Computed single-domain antibody variants against a RelE/ParE family toxin

The target is a type II toxin-antitoxin system RelE/ParE family toxin from the Chryseobacterium group, and the binder is a nanobody. Residues are numbered sequentially along each chain shown.

Target sequence: MFQIEWSVTASKQRAIALEFWIEHNKSQTYSKKIFKESLRFEKLLVKNPFLGQITDFYEVRRVLILKNFSMYYKILNNLILIVAFRDNRRNPNNLEIDK

Starting binder sequence: DVQLQASGGGSVQAGGSLRLSCVASQNRKLKKFTGWYRQVPGSQRERVALIVLGFADDAGSVEGRFTISRDNAKNSIYLQMNNLKPEDSAVYYCRAGVNNDYWGQGTQVTVSS

Predicted structure:
Amino acid sequence: MFQIEWSVTASKQRAIALEFWIEHNKSQTYSKKIFKESLRFEKLLVKNPFLGQITDFYEVRRVLILKNFSMYYKILNNLILIVAFRDNRRNPNNLEIDK
Amino acid sequence: DVQLQASGGGSVQAGGSLRLSCVASQNRKLKKFTGWYRQVPGSQRERVALIVLGFADDAGSVEGRFTISRDNAKNSIYLQMNNLKPEDSAVYYCRAGVNNDYWGQGTQVTVSS
């Protein structure tokens, strides 16, 4: 059975995205959706680790969350490691992935 | 630096409840990422509950039996564990941080049949 882990980088990137949309919208509603969808995709990936599209990064796959966020992950034995979380509208060219 | 102190573990019969507490030295670390993890010897730590920026994992953690909460006034997070089963026996750790991983020392939970 696969386990889910988030890298420090990916965890921080998700938190930054949640903080931005709370401040931008003056409401927690959208950020709550982002958070809930990230958790829903954890469960989907446990059931189907190969669900995400292959990326240009070696052995890294990606799923889209709410059309506008990308969750990047690696499959390591029985571990799914979330290595990046990106707001595609705000940081389209500056992707940082933990090695 | 952040110091995390976990407490509230102990022995309980199956079907019982426990409430774990974790007190942090600095409140701002609890604002971004806090969670509870558990570990049985020889296994990897498993996440059982999570809060990010005040968003808690809904009732889905451990079959809806565990609930995470936070009290900012007491700089504390809690894990309410209901309908405990023997397979819930583990050392439970609290975790906090955005940039750095801060872990509590752990508290033992033992559930007997």

All structures and binding outcomes given here are computational predictions; none comes from an assay.

Step 1 makes the replacements F33L and D57S in the starting design, the first template. The affinity conferred by the pair is predicted to equal, roughly, that of the template, which is kept. In the template, F33 in CDR1 only grazes target S11, and L33 has no lasting contact. D57 in CDR2 lies against target L39, whereas S57 lies against target F35. Binder K32 also loses its salt bridge with target E19, and V98 its contact with target K12. Neither replaced side chain appears to be a main anchor, which may be why the change costs so little.

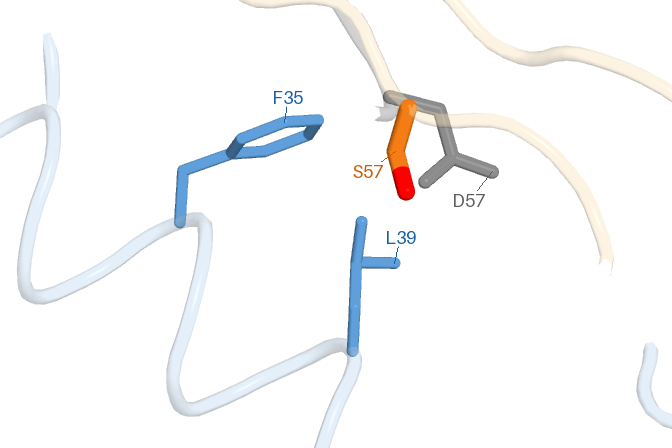
Close-up of D57S, with the old side chain in gray, the new one in orange and target residues F35 and L39 in blue. Dashes in these pictures mark polar contacts in a single prediction; some don't hold up in repeat predictions, and the text doesn't count them.

Step 2 combines F55D in CDR2 with D101E in CDR3. Against the target, this variant is predicted to perform far worse than the template, which stays in place. F55 is surrounded by target L18, I22, Q28, S31, K32 and F35, while D101 has no lasting contact. The model finds no reliable placement for the variant, so its new contacts cannot be read. A plausible reason is that D55 puts a small charged group where a large aromatic ring had met a mostly greasy surface. D101E keeps the negative charge, but its share of the loss is not isolated.

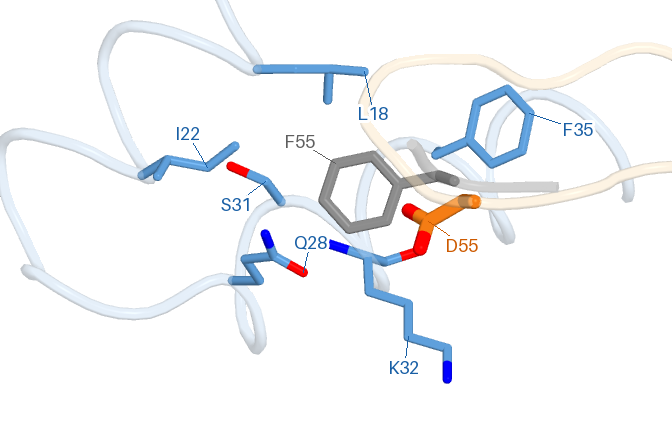
Close-up of F55D, the variant laid onto the earlier design's pose, with target residues L18, I22, Q28, S31, K32 and F35.

Step 3 brings L50Y and L53R, both in CDR2. The pair is annotated as probably a worse binder, and the template is unchanged. L50 sits against target F35, and L53 against target A15, L18 and E19. The variant has no dependable modelled pose. Arginine could in principle pair with E19, but it also places a charge beside A15 and L18, which may be unfavorable. The effects of the two replacements cannot be separated.

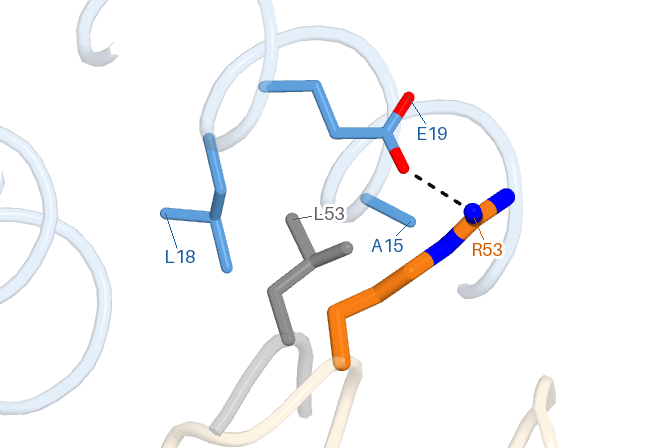
Close-up of L53R, with target residues A15, L18 and E19.

Step 4 pairs K32N in CDR1 with F55L in CDR2. The variant is predicted to engage the target about as strongly as the template does, and the template is retained. K32 forms a salt bridge with target E19; N32, which is uncharged, only skims target Q28. L55 rests on target F35 and K36, a smaller set of neighbors than F55 has. The binder also adopts a different pose, so the contacts do not show cleanly why the prediction holds level. Leucine at least keeps position 55 hydrophobic.

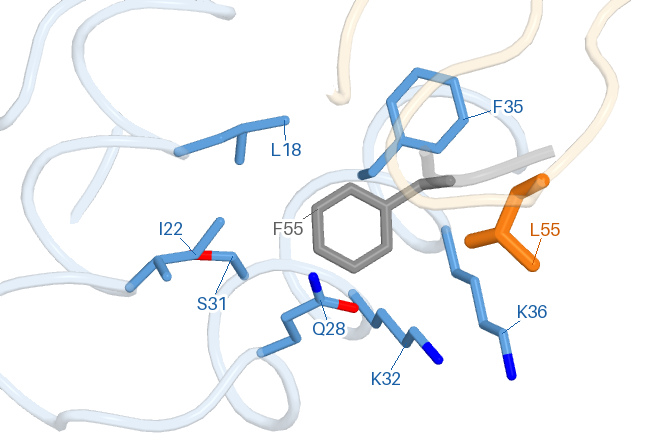
Close-up of F55L, with target residues L18, I22, Q28, S31, K32, F35 and K36.

Step 5 introduces V98T and N99R, neighbors in CDR3. After these replacements, the binder is expected to show a loss in affinity relative to the template, which is not replaced. V98 lies against target K12, and N99 hydrogen-bonds to the same lysine. No trustworthy pose emerges for the variant. One likely contributor is R99, whose positive charge would be brought towards the positive charge of K12, though V98T changes at the same time.

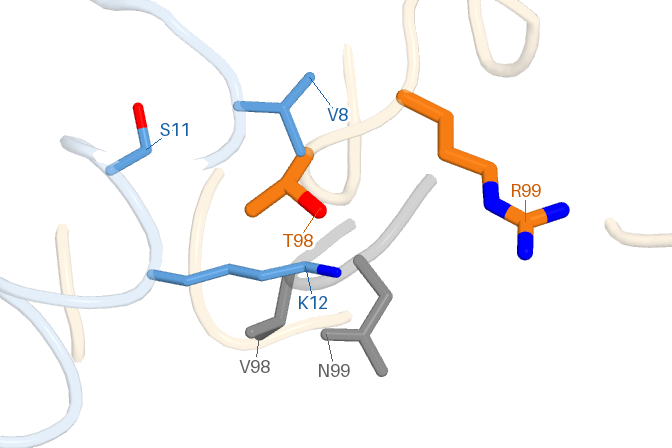
Close-up of V98T and N99R, with target residues V8, S11 and K12.

Step 6 joins F33L in CDR1 to V52T in CDR2. The affinity conferred by this pair is predicted to trail that of the template by a wide margin, and the template stands. F33 makes only slight contact with target S11, while V52 is packed against target F35. The variant's pose is too uncertain to interpret. F33L is tolerated beside D57S in step 1, so suspicion falls on V52T: threonine is more polar than valine and may suit the F35 ring less well.

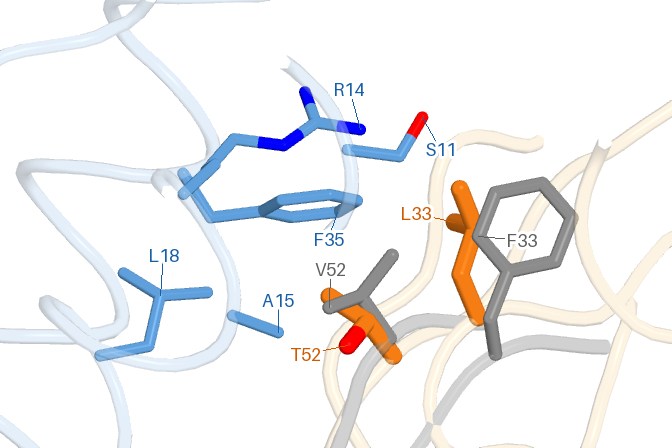
Close-up of V52T and F33L, with target residues S11, R14, A15, L18 and F35.

Step 7 replaces two adjacent CDR3 residues, G97I and V98D. Against the target, the variant is predicted to perform far better than the template, and it becomes the new template. G97 has no lasting contact, whereas I97 fills in against target V8 and S11. V98 rests on target K12; D98 touches that lysine only lightly. K32 gives up its salt bridge with target E19 and lies against target A15 instead. The added hydrophobic surface of I97 is a reasonable explanation, while the part played by D98 remains unresolved.

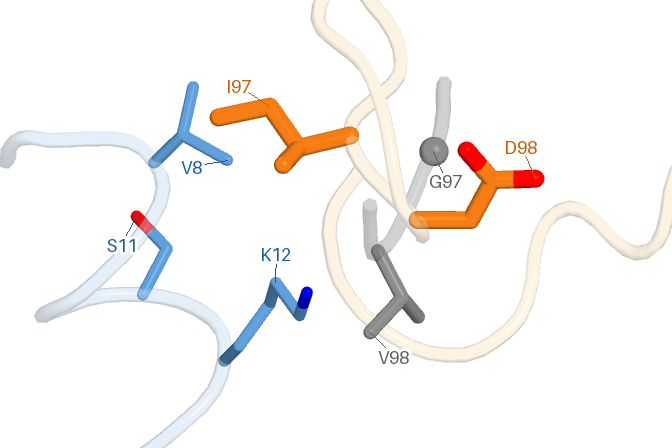
Close-up of V98D and G97I, with target residues V8, S11 and K12.

Step 8 places A56I and D58W in CDR2. The pair is annotated as probably a much worse binder, and the step 7 design remains the template. A56 and I56 both just brush target F35. D58 forms a salt bridge with target K36, but W58 finds no lasting partner. Binder R95 loses its salt bridge with target E5, and I97 its contact with target V8; K32 regains its salt bridge with E19. Loss of the negative charge at position 58 probably contributes, since tryptophan cannot replace that pairing with K36.

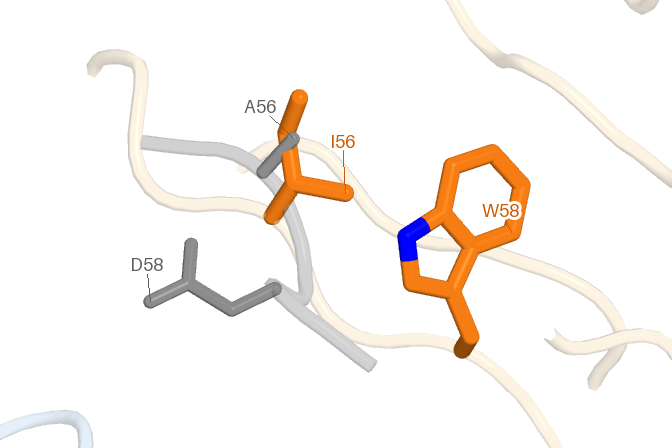
Close-up of D58W and A56I, the old binder laid onto the new pose, with no target residue close enough to be drawn.

Step 9 sets V52W beside L53R in CDR2. The variant is predicted to engage the target less strongly than the template does, and the template is kept. V52 lies against target F35, while W52 spreads over L18, I22, S31 and F35. L53 covers target A15, L18 and E19; R53 gains a salt bridge with E19 and also contacts I22. Meanwhile, F55 loses its contacts with L18 and I22. The bulky W52 may be displacing F55 from part of its surface, so new contacts need not add up to a stronger interface.

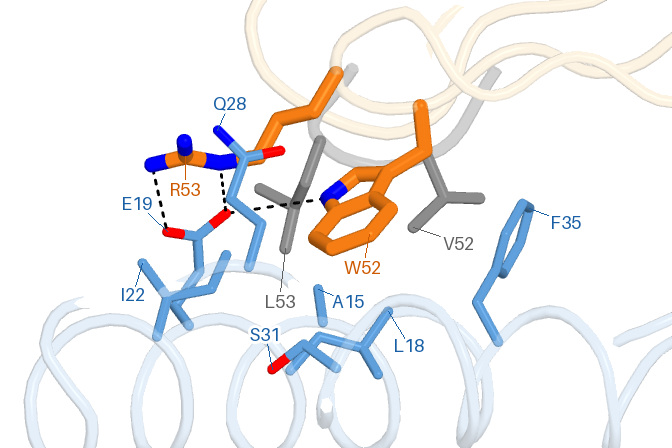
Close-up of V52W and L53R, with target residues A15, L18, E19, I22, Q28, S31 and F35.

Step 10 carries F33Y in CDR1 and L50Q in CDR2. After these replacements, the binder is expected to show a gain in affinity over the template, and it takes over that role. F33 only grazes target S11 and R14, and Y33 still touches R14 lightly. L50 rests on target F35, whereas Q50 hydrogen-bonds to target R14. Elsewhere, V52 gains contact with target A15 and I97 with K12, and the backbone of N99 hydrogen-bonds to K12. The polar Q50 probably suits charged R14 better than leucine does, although F33Y arrives with it.

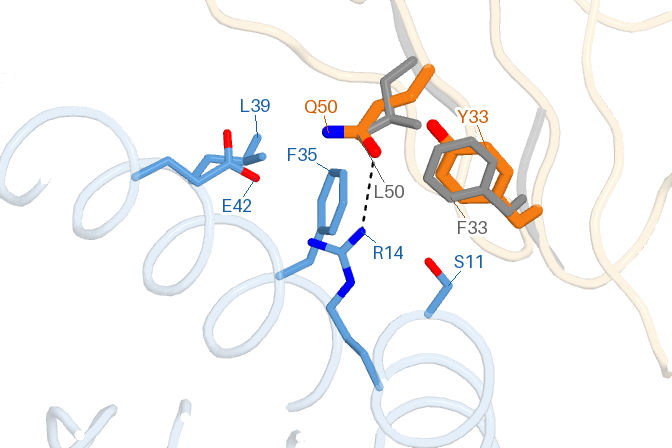
Close-up of L50Q and F33Y, with target residues S11, R14, F35, L39 and E42.

Step 11 unites K32Y in CDR1 with G54V in CDR2. The affinity conferred by the pair is predicted to exceed that of the template, so this variant is carried forward. K32 has only light contact with target A15 and E19, while Y32 lies against K12, A15 and I16. G54 has no lasting contact; V54 brushes target I22 and Q28. V52 gains contact with target R14, although Q50 loses its hydrogen bond there. The broad aromatic side chain of Y32 may account for much of the gain, but G54V is not tested separately.

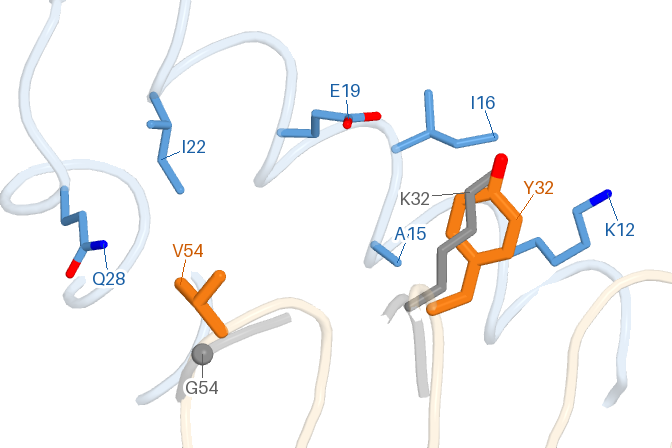
Close-up of K32Y and G54V, with target residues K12, A15, I16, E19, I22 and Q28.

Step 12 couples K31R in CDR1 with N100S in CDR3. Against the target, the variant is predicted to perform about on par with the template, which remains. K31 and R31 each form a salt bridge with target E19, as their shared positive charge would allow. N100 and S100 both touch target V8 only faintly. V52 loses its contact with target A15, without a clear predicted penalty.

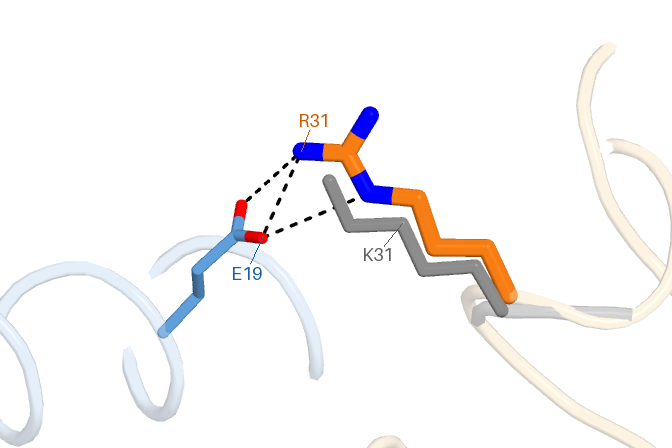
Close-up of K31R, with target residue E19.

Step 13 sees K31R return, now with D101V in CDR3. The pair is annotated as probably a nearly neutral change, and the template is not displaced. R31 again preserves the salt bridge with target E19. D101 lies against target V8, but V101 makes only glancing contact, and V52 again loses A15. Valine is more hydrophobic than aspartate, yet the contacts show no benefit from that beside V8.

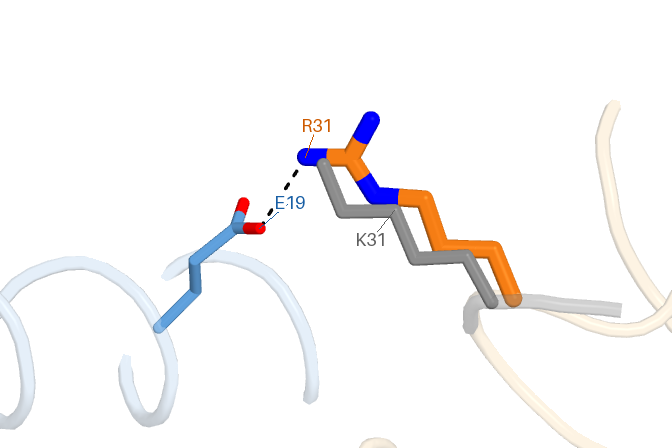
Close-up of K31R, with target residue E19.

Step 14 tests A56T in CDR2 together with N100S in CDR3. The variant is predicted to engage the target about as strongly as the template does, and the template holds. Both residues at position 56 lightly touch target F35, and both at position 100 lightly touch target V8. These small side chains sit at the margin of the contact, which probably explains the limited effect.

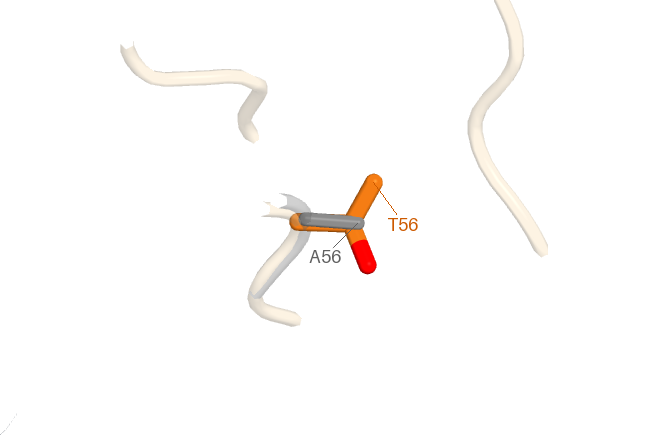
Close-up of A56T, with no target residue close enough to be drawn.

Step 15 matches K31R with Q50L in CDR2. After these replacements, the binder is expected to show a loss in affinity relative to the template, which therefore stays. R31 retains the salt bridge with target E19. Q50 lightly touches target R14, F35 and L39, while L50 settles against F35. V52 loses its contacts with R14 and A15, even as Y33 gains W6 and L53 gains A15. Since K31R is nearly neutral in steps 12 and 13, Q50L is the likelier cause, perhaps because leucine is a poorer neighbor for charged R14.

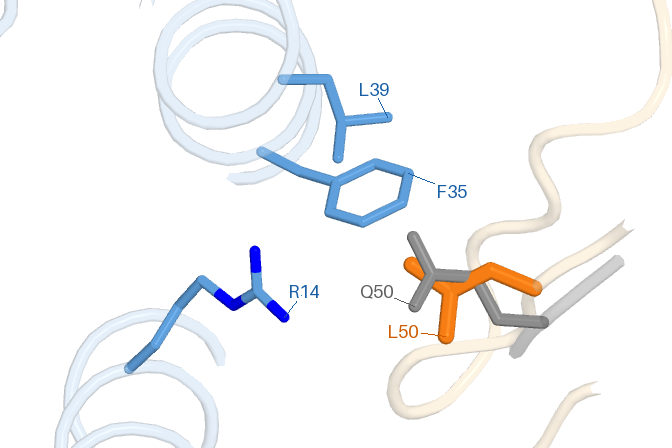
Close-up of Q50L, with target residues R14, F35 and L39.

Step 16 puts R28I and K31R together in CDR1. The affinity conferred by the pair is predicted to equal, roughly, that of the template, which is unchanged. Neither R28 nor I28 has a lasting target contact, and R31 keeps the salt bridge with target E19. A position facing no partner gives a new side chain little to alter.

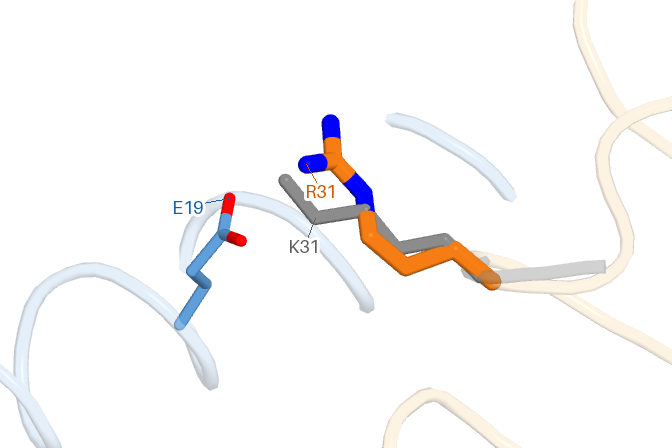
Close-up of K31R, with target residue E19.

The overall best design is the step 11 variant, which combines G97I, V98D, F33Y, L50Q, K32Y and G54V. It is predicted to bind far better than the starting design, with a confidently modelled interface.

Final binder sequence: DVQLQASGGGSVQAGGSLRLSCVASQNRKLKYYTGWYRQVPGSQRERVAQIVLVFADDAGSVEGRFTISRDNAKNSIYLQMNNLKPEDSAVYYCRAIDNNDYWGQGTQVTVSS

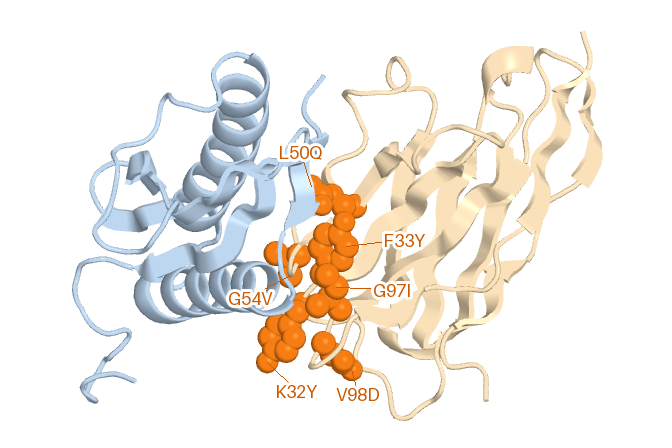
The whole final complex, with the target in pale blue, the binder in pale orange and the side chains that differ from the start as orange spheres.

Taken together, the predictions favor a binder that covers the target's helical surface with hydrophobic side chains and places charge where a partner waits. Position 55 needs a hydrophobic side chain: phenylalanine has the widest contacts, leucine holds level in a different pose, and aspartate accompanies a large loss. At position 52, valine is favored over threonine or tryptophan, and at 53 leucine over arginine, although every alternative there was tested in a pair. Isoleucine at 97 suits V8 and S11, and tyrosine at 32 suits K12, A15 and I16, again with credit shared. Glutamine looks preferable to leucine at 50, near R14. Position 31 needs a positive charge for E19, and lysine and arginine serve about equally. An aspartate at 58 appears worth keeping for K36, and an asparagine at 99 for K12, where added positive charge is best avoided. R47 pairs with E42 in the final model but was never varied. Positions 28, 56 and 100 tolerate the small or non-contacting changes tried, so they offer less leverage.